Scientist: The target is a DUF1573 domain-containing protein from Flavobacteriales, and its site spans strands and neighbouring loops. The binder is a nanobody.

Target sequence: MKTLKISIFAAALGLMSFATLPTHNDPIVKTKTASAVAWKSETIEIGNIPQGTPKSVDFEFKNTGKTDVIITNVKASCGCTATDYTKTPIKPGQSGKVTATYNAANKGAFTKTVTVTTNAEETPKTLTIKGTVI

Starting nanobody: QVQLQESGGGVVGPGGSLRLACAFSGRTDGTIFSAWFRQTPGEERDFVAAINWSDGSPSYGDFVEGRFTITRDNAKNTVNLQMNFLKPEDTADYYCAAGDRITTSSEYDYWGQGTQVTVSS

Co-folded model of the target and the binder:
């Protein structure tokens, strides 16, 4: 762990080595490191949607680390948003998914969040869905 | 497949109360939201209320203005709409609906046949 300095070597290998390299080999300190969870998008704009018709969106991430990622908790900012997520471990190089379904009950512009906890991130990730109910 | 049946409609004076019930039969394990809608002849269907199936959190249409309460009774397998302080404008056919995750859509795929509410002066 503390002996790995592979980050410099990876830069010398060019573009094709990203998927096989570990995260950078900084000394083991209590500093923040690059996340093993790489979200495709943390905010999704869904535009105009009709009142009362639920709308689902998917937030995907890739496991860029060397060990399995487990989604341990997903919590919506309100009960107006239902959540679902990948229940199985997400292996290195594979993708996980969190689905948010907004019930569209209240007219007007909205911003709703979903907080995702994994075993791979020190702090929970906030995902955002926004749009306008017409 | 889920089947829905409404009951509790009727005639009431202004300011009165009614309690609608939506009975669920069949499979309900995929349900994510259930809801009440209302419709008058020649108009589009209006959203009344929805309930989150997992935590029971309610949501209401703007015209409800705190007068209605949606609840779920797991023991009776019903979703109920308590309607208080009824106005003539609340006269409509009331429909319950359910959406589930089984059909790849989050939209309401299952509907009851409706129950008439009439608020007469």

How do they meet?

Colleague: Every structure and outcome here is computed rather than measured. Numbering runs sequentially along each chain, without an antibody scheme. The binder's Phe33 in CDR1 lies against target Pro54, Cys80, Thr81, Ala82, Thr101 and Asn103. CDR2 meets target Gly79 and Asn103, CDR3 reaches Thr53, Pro54 and Asp84, and the framework covers Gln51, Gly52 and Ala105.

Scientist: What happens with A50L, N52Y, S57Q and S106A?

Colleague: The mutant ranks worse than the start, which remains the baseline, our best design so far. In CDR2, Asn52 originally hydrogen-bonds to the target's Gly79 backbone, Ser57 rests against that glycine, and Ala50 grazes target Asn103. Larger residues may crowd this area, but the mutant has no reliable pose to check.

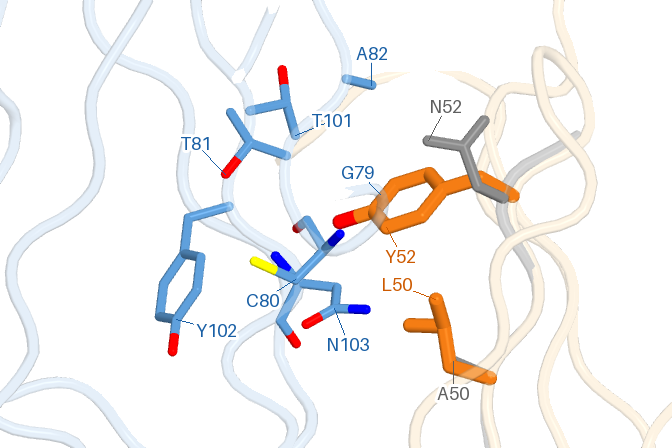
N52Y and A50L are overlaid on the baseline pose near target Gly79 and Asn103, with old side chains gray, new ones orange and target residues blue. In every panel, a dashed line is a polar contact in that particular model; only those that persist from model to model count as bonds in the text.

Scientist: And S34A, in CDR1?

Colleague: Computed binding goes up, and Ala34 joins the baseline. The change removes a hydroxyl next to binder Phe33, but neither version steadily touches the target, so contacts don't explain the gain.

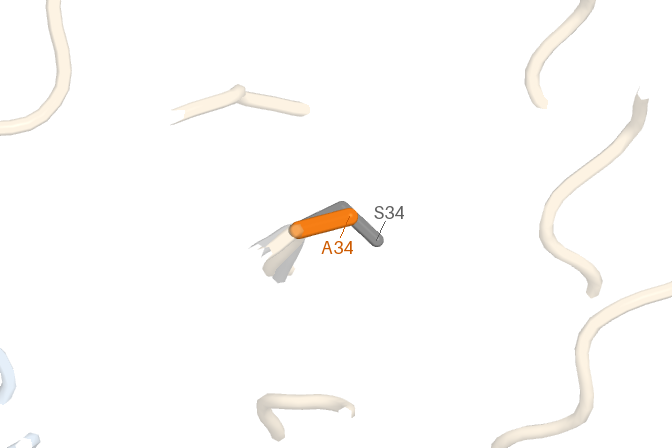
S34A is shown with no target residue close enough to draw.

Scientist: What about T103S, in CDR3?

Colleague: It ranks about the same and is not kept. Neither residue makes a lasting target contact, so the missing methyl group probably matters little.

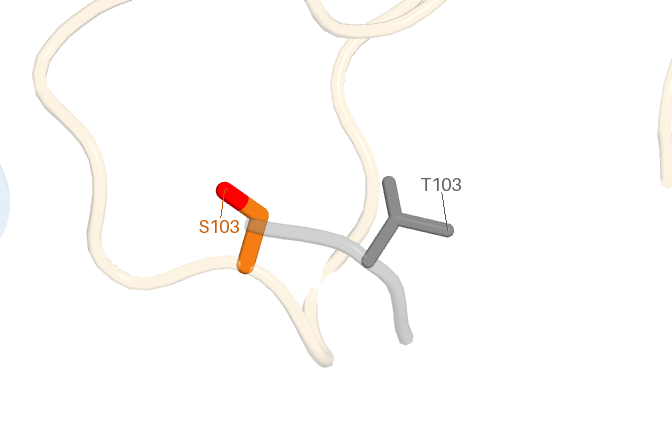
T103S appears without any target residue in drawing range.

Scientist: How do S105R and S106G fare together?

Colleague: Predicted affinity is far lower. In the baseline's CDR3, Ser105 makes a backbone hydrogen bond with target Ser56, while Ser106 skims the target from Thr53 to Ser56. The mutant cannot be placed confidently. The pair may unsettle this version of the loop, but neither change is isolated.

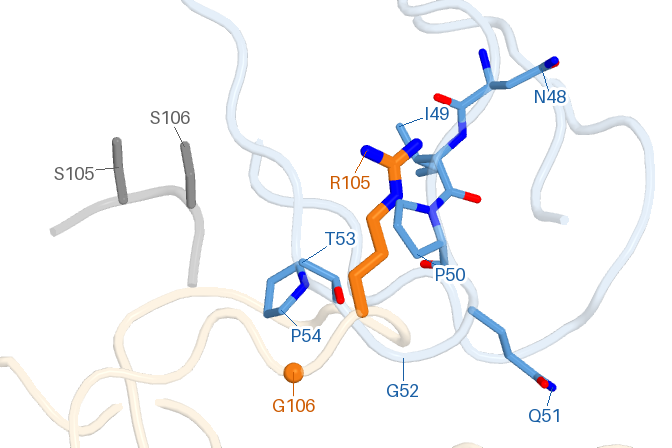
S105R and S106G are laid onto the baseline pose beside target Gln51 to Pro54.

Scientist: Suppose we take D55H, S105T, S106V and Y108S?

Colleague: That mutant is far inferior by the score, and its pose is uncertain. Binder Asp55 only brushes target Gly79, whereas Tyr108 in CDR3 packs against target Pro54. Losing that ring could be costly, as could branched side chains at the nearby serine positions.

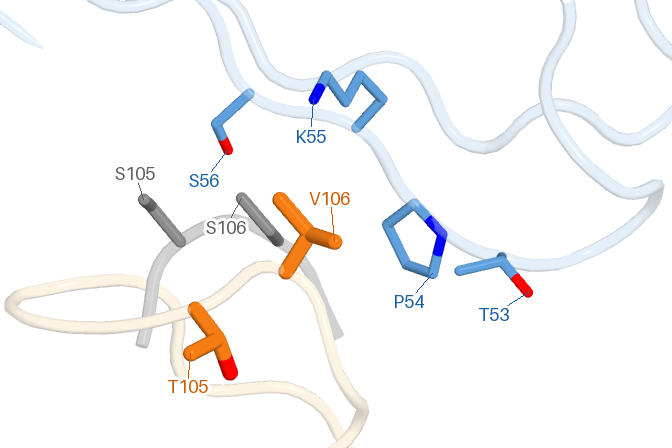
S106V and S105T are superimposed on the baseline pose near target Thr53 to Ser56.

Scientist: What do G99K and S106G do?

Colleague: Computed binding goes up sharply, and both CDR3 changes are carried forward. Gly99 has no steady contact, but Lys99 packs against target Pro54, plausibly through its long hydrocarbon stem. Gly106 still grazes target Thr53 and Pro54, and binder Ile32 gains packing with target Ala82. The added packing may explain the gain, though the changes cannot be credited separately.

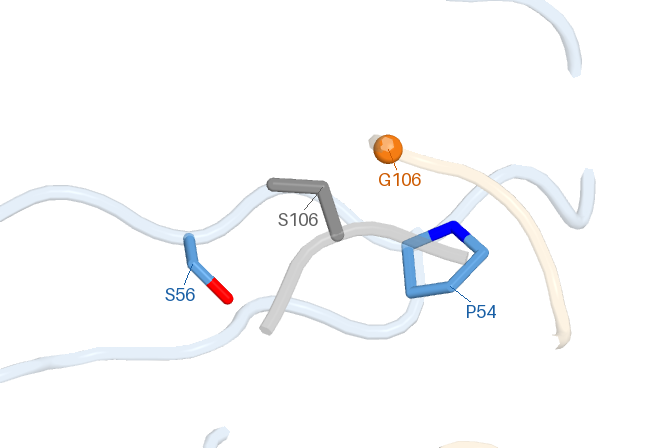
S106G is shown with target Pro54 and Ser56.

Scientist: And Y108M alone?

Colleague: It ranks far worse than the new baseline. Methionine packs against target Pro54 as tyrosine does, so merely keeping the contact is not enough. A flat aromatic ring probably suits proline better than a flexible chain.

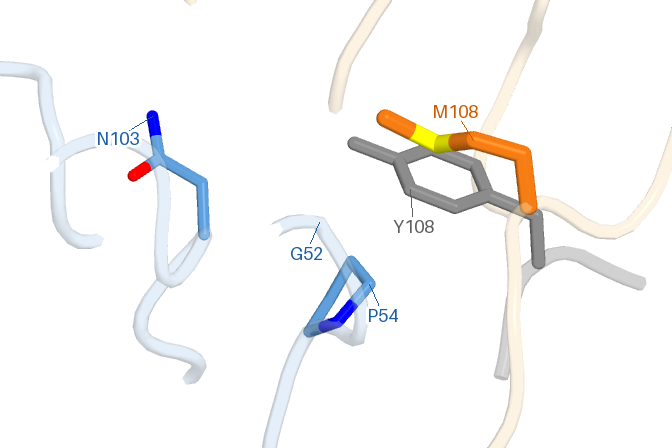
Y108M is shown with target Gly52, Pro54 and Asn103.

Scientist: How about F33Y, N52L, K99A and R101D?

Colleague: Predicted affinity is much lower, with no dependable pose. In the baseline, Arg101 forms a salt bridge with target Asp84, which aspartate would be expected to repel. On the binder, Leu52 also lacks a polar side chain, Ala99 has less reach, and Tyr33 adds a hydroxyl to a packed spot. Any could contribute.

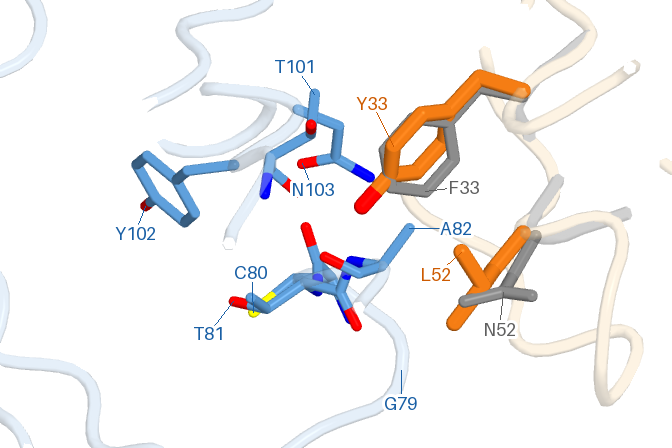
F33Y and N52L are overlaid on the baseline pose near target Gly79 to Ala82.

Scientist: What comes of T31I, I102S, T103S and S105R?

Colleague: This mutant is superior by the score, so all four enter the baseline. None of the replaced residues has a steady target contact, including Ser105 by this stage. Afterwards, binder Ser103 brushes target Ser56 and Arg105 brushes target Pro54, hardly enough to explain the gain. Arg105 and Gly106 rank far worse in the earlier background, so their effect seems to depend on the surrounding residues.

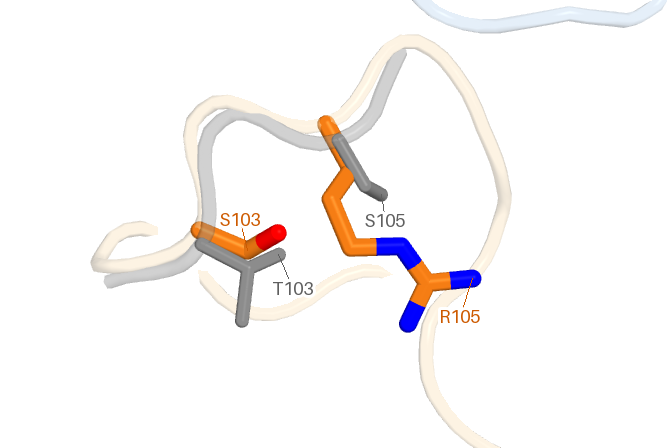
S105R and T103S are shown with no target residue near enough to draw.

Scientist: And I32R, F33W, K99L and S102I?

Colleague: Computed binding goes down steeply. The baseline's Ile32 and Phe33 both lie against target Ala82 and Thr101, where a charge and a larger ring may fit poorly. The mutant also replaces Lys99, a partner of target Pro54, and without a trustworthy pose the cause stays open.

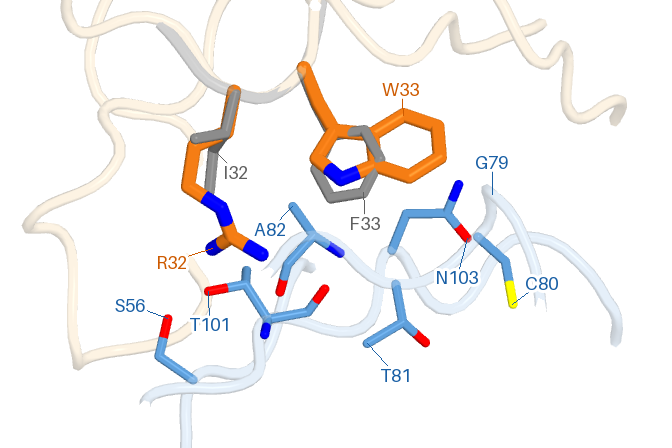
F33W and I32R are laid onto the baseline pose by target Ala82 and Thr101.

Scientist: What about N52K, K99R, R101F and Y108W?

Colleague: The mutant ranks far worse, and its placement is unclear. Phenylalanine cannot keep the salt bridge to target Asp84, and lysine may be too long for Asn52's bond to target Gly79. Arg99 and Trp108 also put bulkier groups where the binder meets target Pro54.

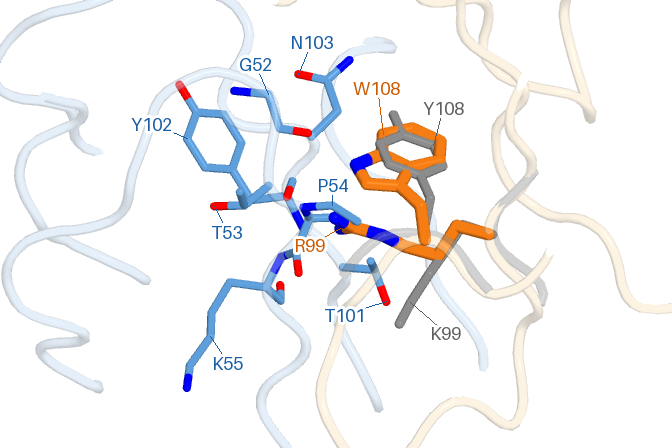
K99R and Y108W are superimposed on the baseline pose around target Pro54.

Scientist: How does F33Y do with G106S?

Colleague: It is far inferior by the score. Binder Tyr33 gains hydrogen bonds to the target backbone at Cys80, Thr81, Ala82 and Thr101, but loses phenylalanine's packing against Cys80 and Thr81. Those bonds may not repay the cost of burying a hydroxyl. Binder Ser106 touches the target only lightly, yet giving up glycine's flexibility could also matter.

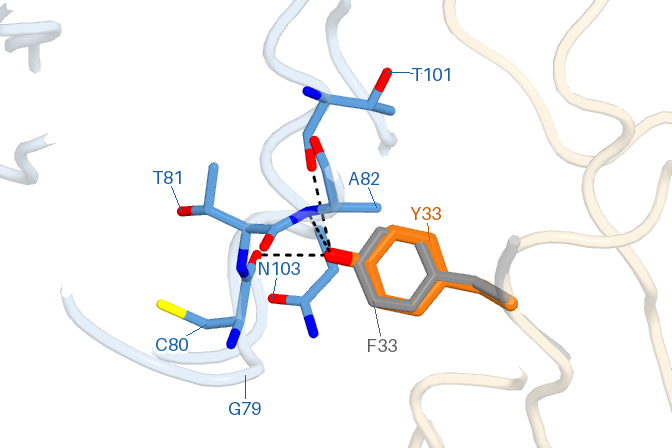
F33Y is shown among target Cys80, Thr81, Ala82, Thr101 and Asn103.

Scientist: And I32V, S57F, E107D and Y108L?

Colleague: Predicted affinity is lower, although contacts largely persist. Binder Val32 keeps isoleucine's partners, Phe57 reaches target Cys80 as well as Gly79, and Asp107 grazes target Thr53 instead of Pro54. Leu108 still lies against target Pro54. Losing the aromatic ring there would fit the methionine result, but it is not isolated here.

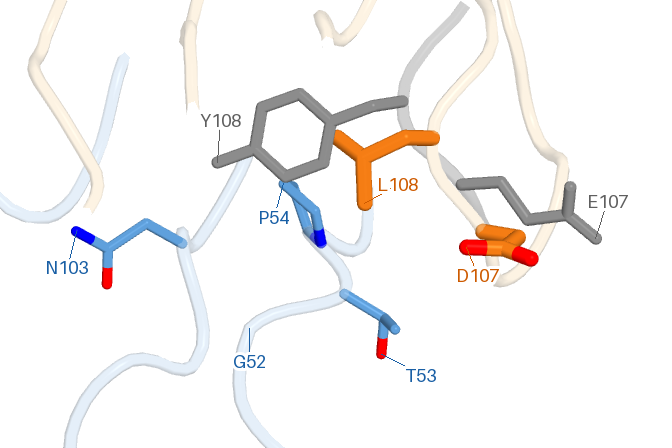
Y108L and E107D are shown beside target Thr53 and Pro54.

Scientist: What happens with I32L, F33D, E107R and Y108F?

Colleague: Computed binding goes down a long way, leaving no convincing pose. Aspartate in place of binder Phe33 would trade broad packing for a buried charge, making it a likely contributor. The other changes, including a charge reversal and a lost hydroxyl near target Pro54, cannot be judged individually.

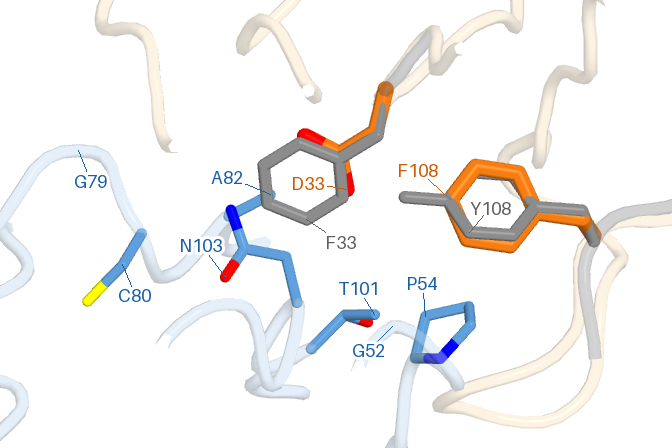
F33D and Y108F are overlaid on the baseline pose near target Pro54, Ala82 and Thr101.

Scientist: And N52D by itself?

Colleague: It ranks far worse, with no reliable placement. Binder Asn52 hydrogen-bonds to the target's Gly79 backbone. Aspartate is similar in size, but its charged side chain cannot donate a hydrogen bond, suggesting that this spot needs a compact, neutral donor.

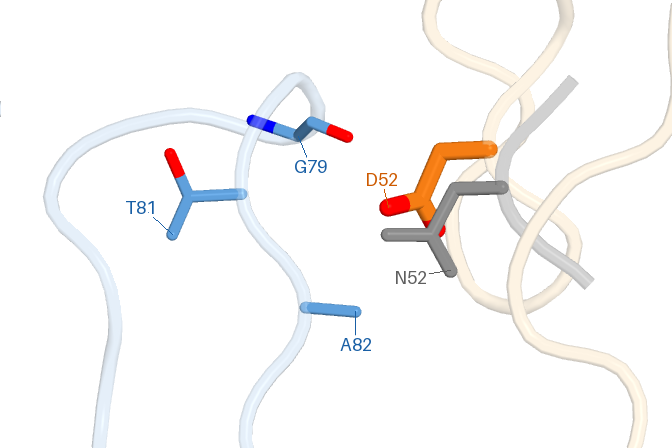
N52D is shown with target Gly79, Thr81 and Ala82.

Scientist: Which design is best overall?

Colleague: The one carrying T31I, S34A, G99K, I102S, T103S, S105R and S106G. It ranks far better than the start, and its predicted interface is confident.

Final sequence: QVQLQESGGGVVGPGGSLRLACAFSGRTDGIIFAAWFRQTPGEERDFVAAINWSDGSPSYGDFVEGRFTITRDNAKNTVNLQMNFLKPEDTADYYCAAKDRSSTRGEYDYWGQGTQVTVSS

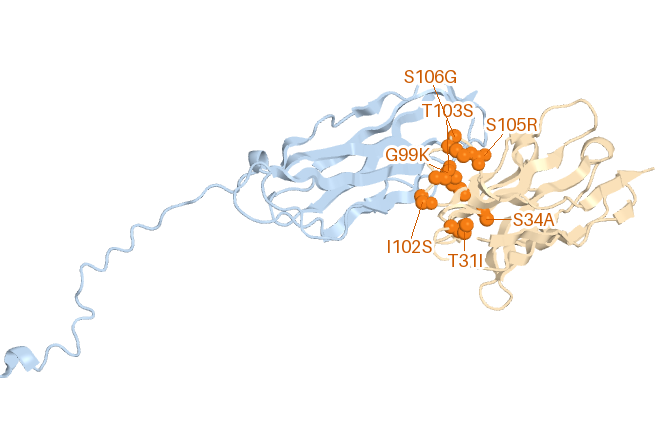
The final complex shows the target in pale blue, the binder in pale orange and side chains that differ from the start as orange spheres.

Scientist: So what does this target want from a binder?

Colleague: The predictions favor nonpolar Ile32 and Phe33 against the target surface around Ala82 and Thr101, a neutral amide at binder position 52 for target Gly79, and positive Arg101 opposite target Asp84. At target Pro54, they favor the binder's aromatic Tyr108 and long Lys99, the latter introduced together with Gly106. Binder Ala34 helps without steady contact. Framework Phe37 and Phe47 cover target Gly52, and binder Ser59 hydrogen-bonds to target Asn103, though no mutant probes these.

The clearest things to avoid in the binder are aspartate at 52 and methionine at 108. Combined changes also argue, less directly, against enlarging Phe33, making it polar, or removing the positive charge at 101. Keeping a contact or adding hydrogen bonds does not by itself ensure higher predicted affinity.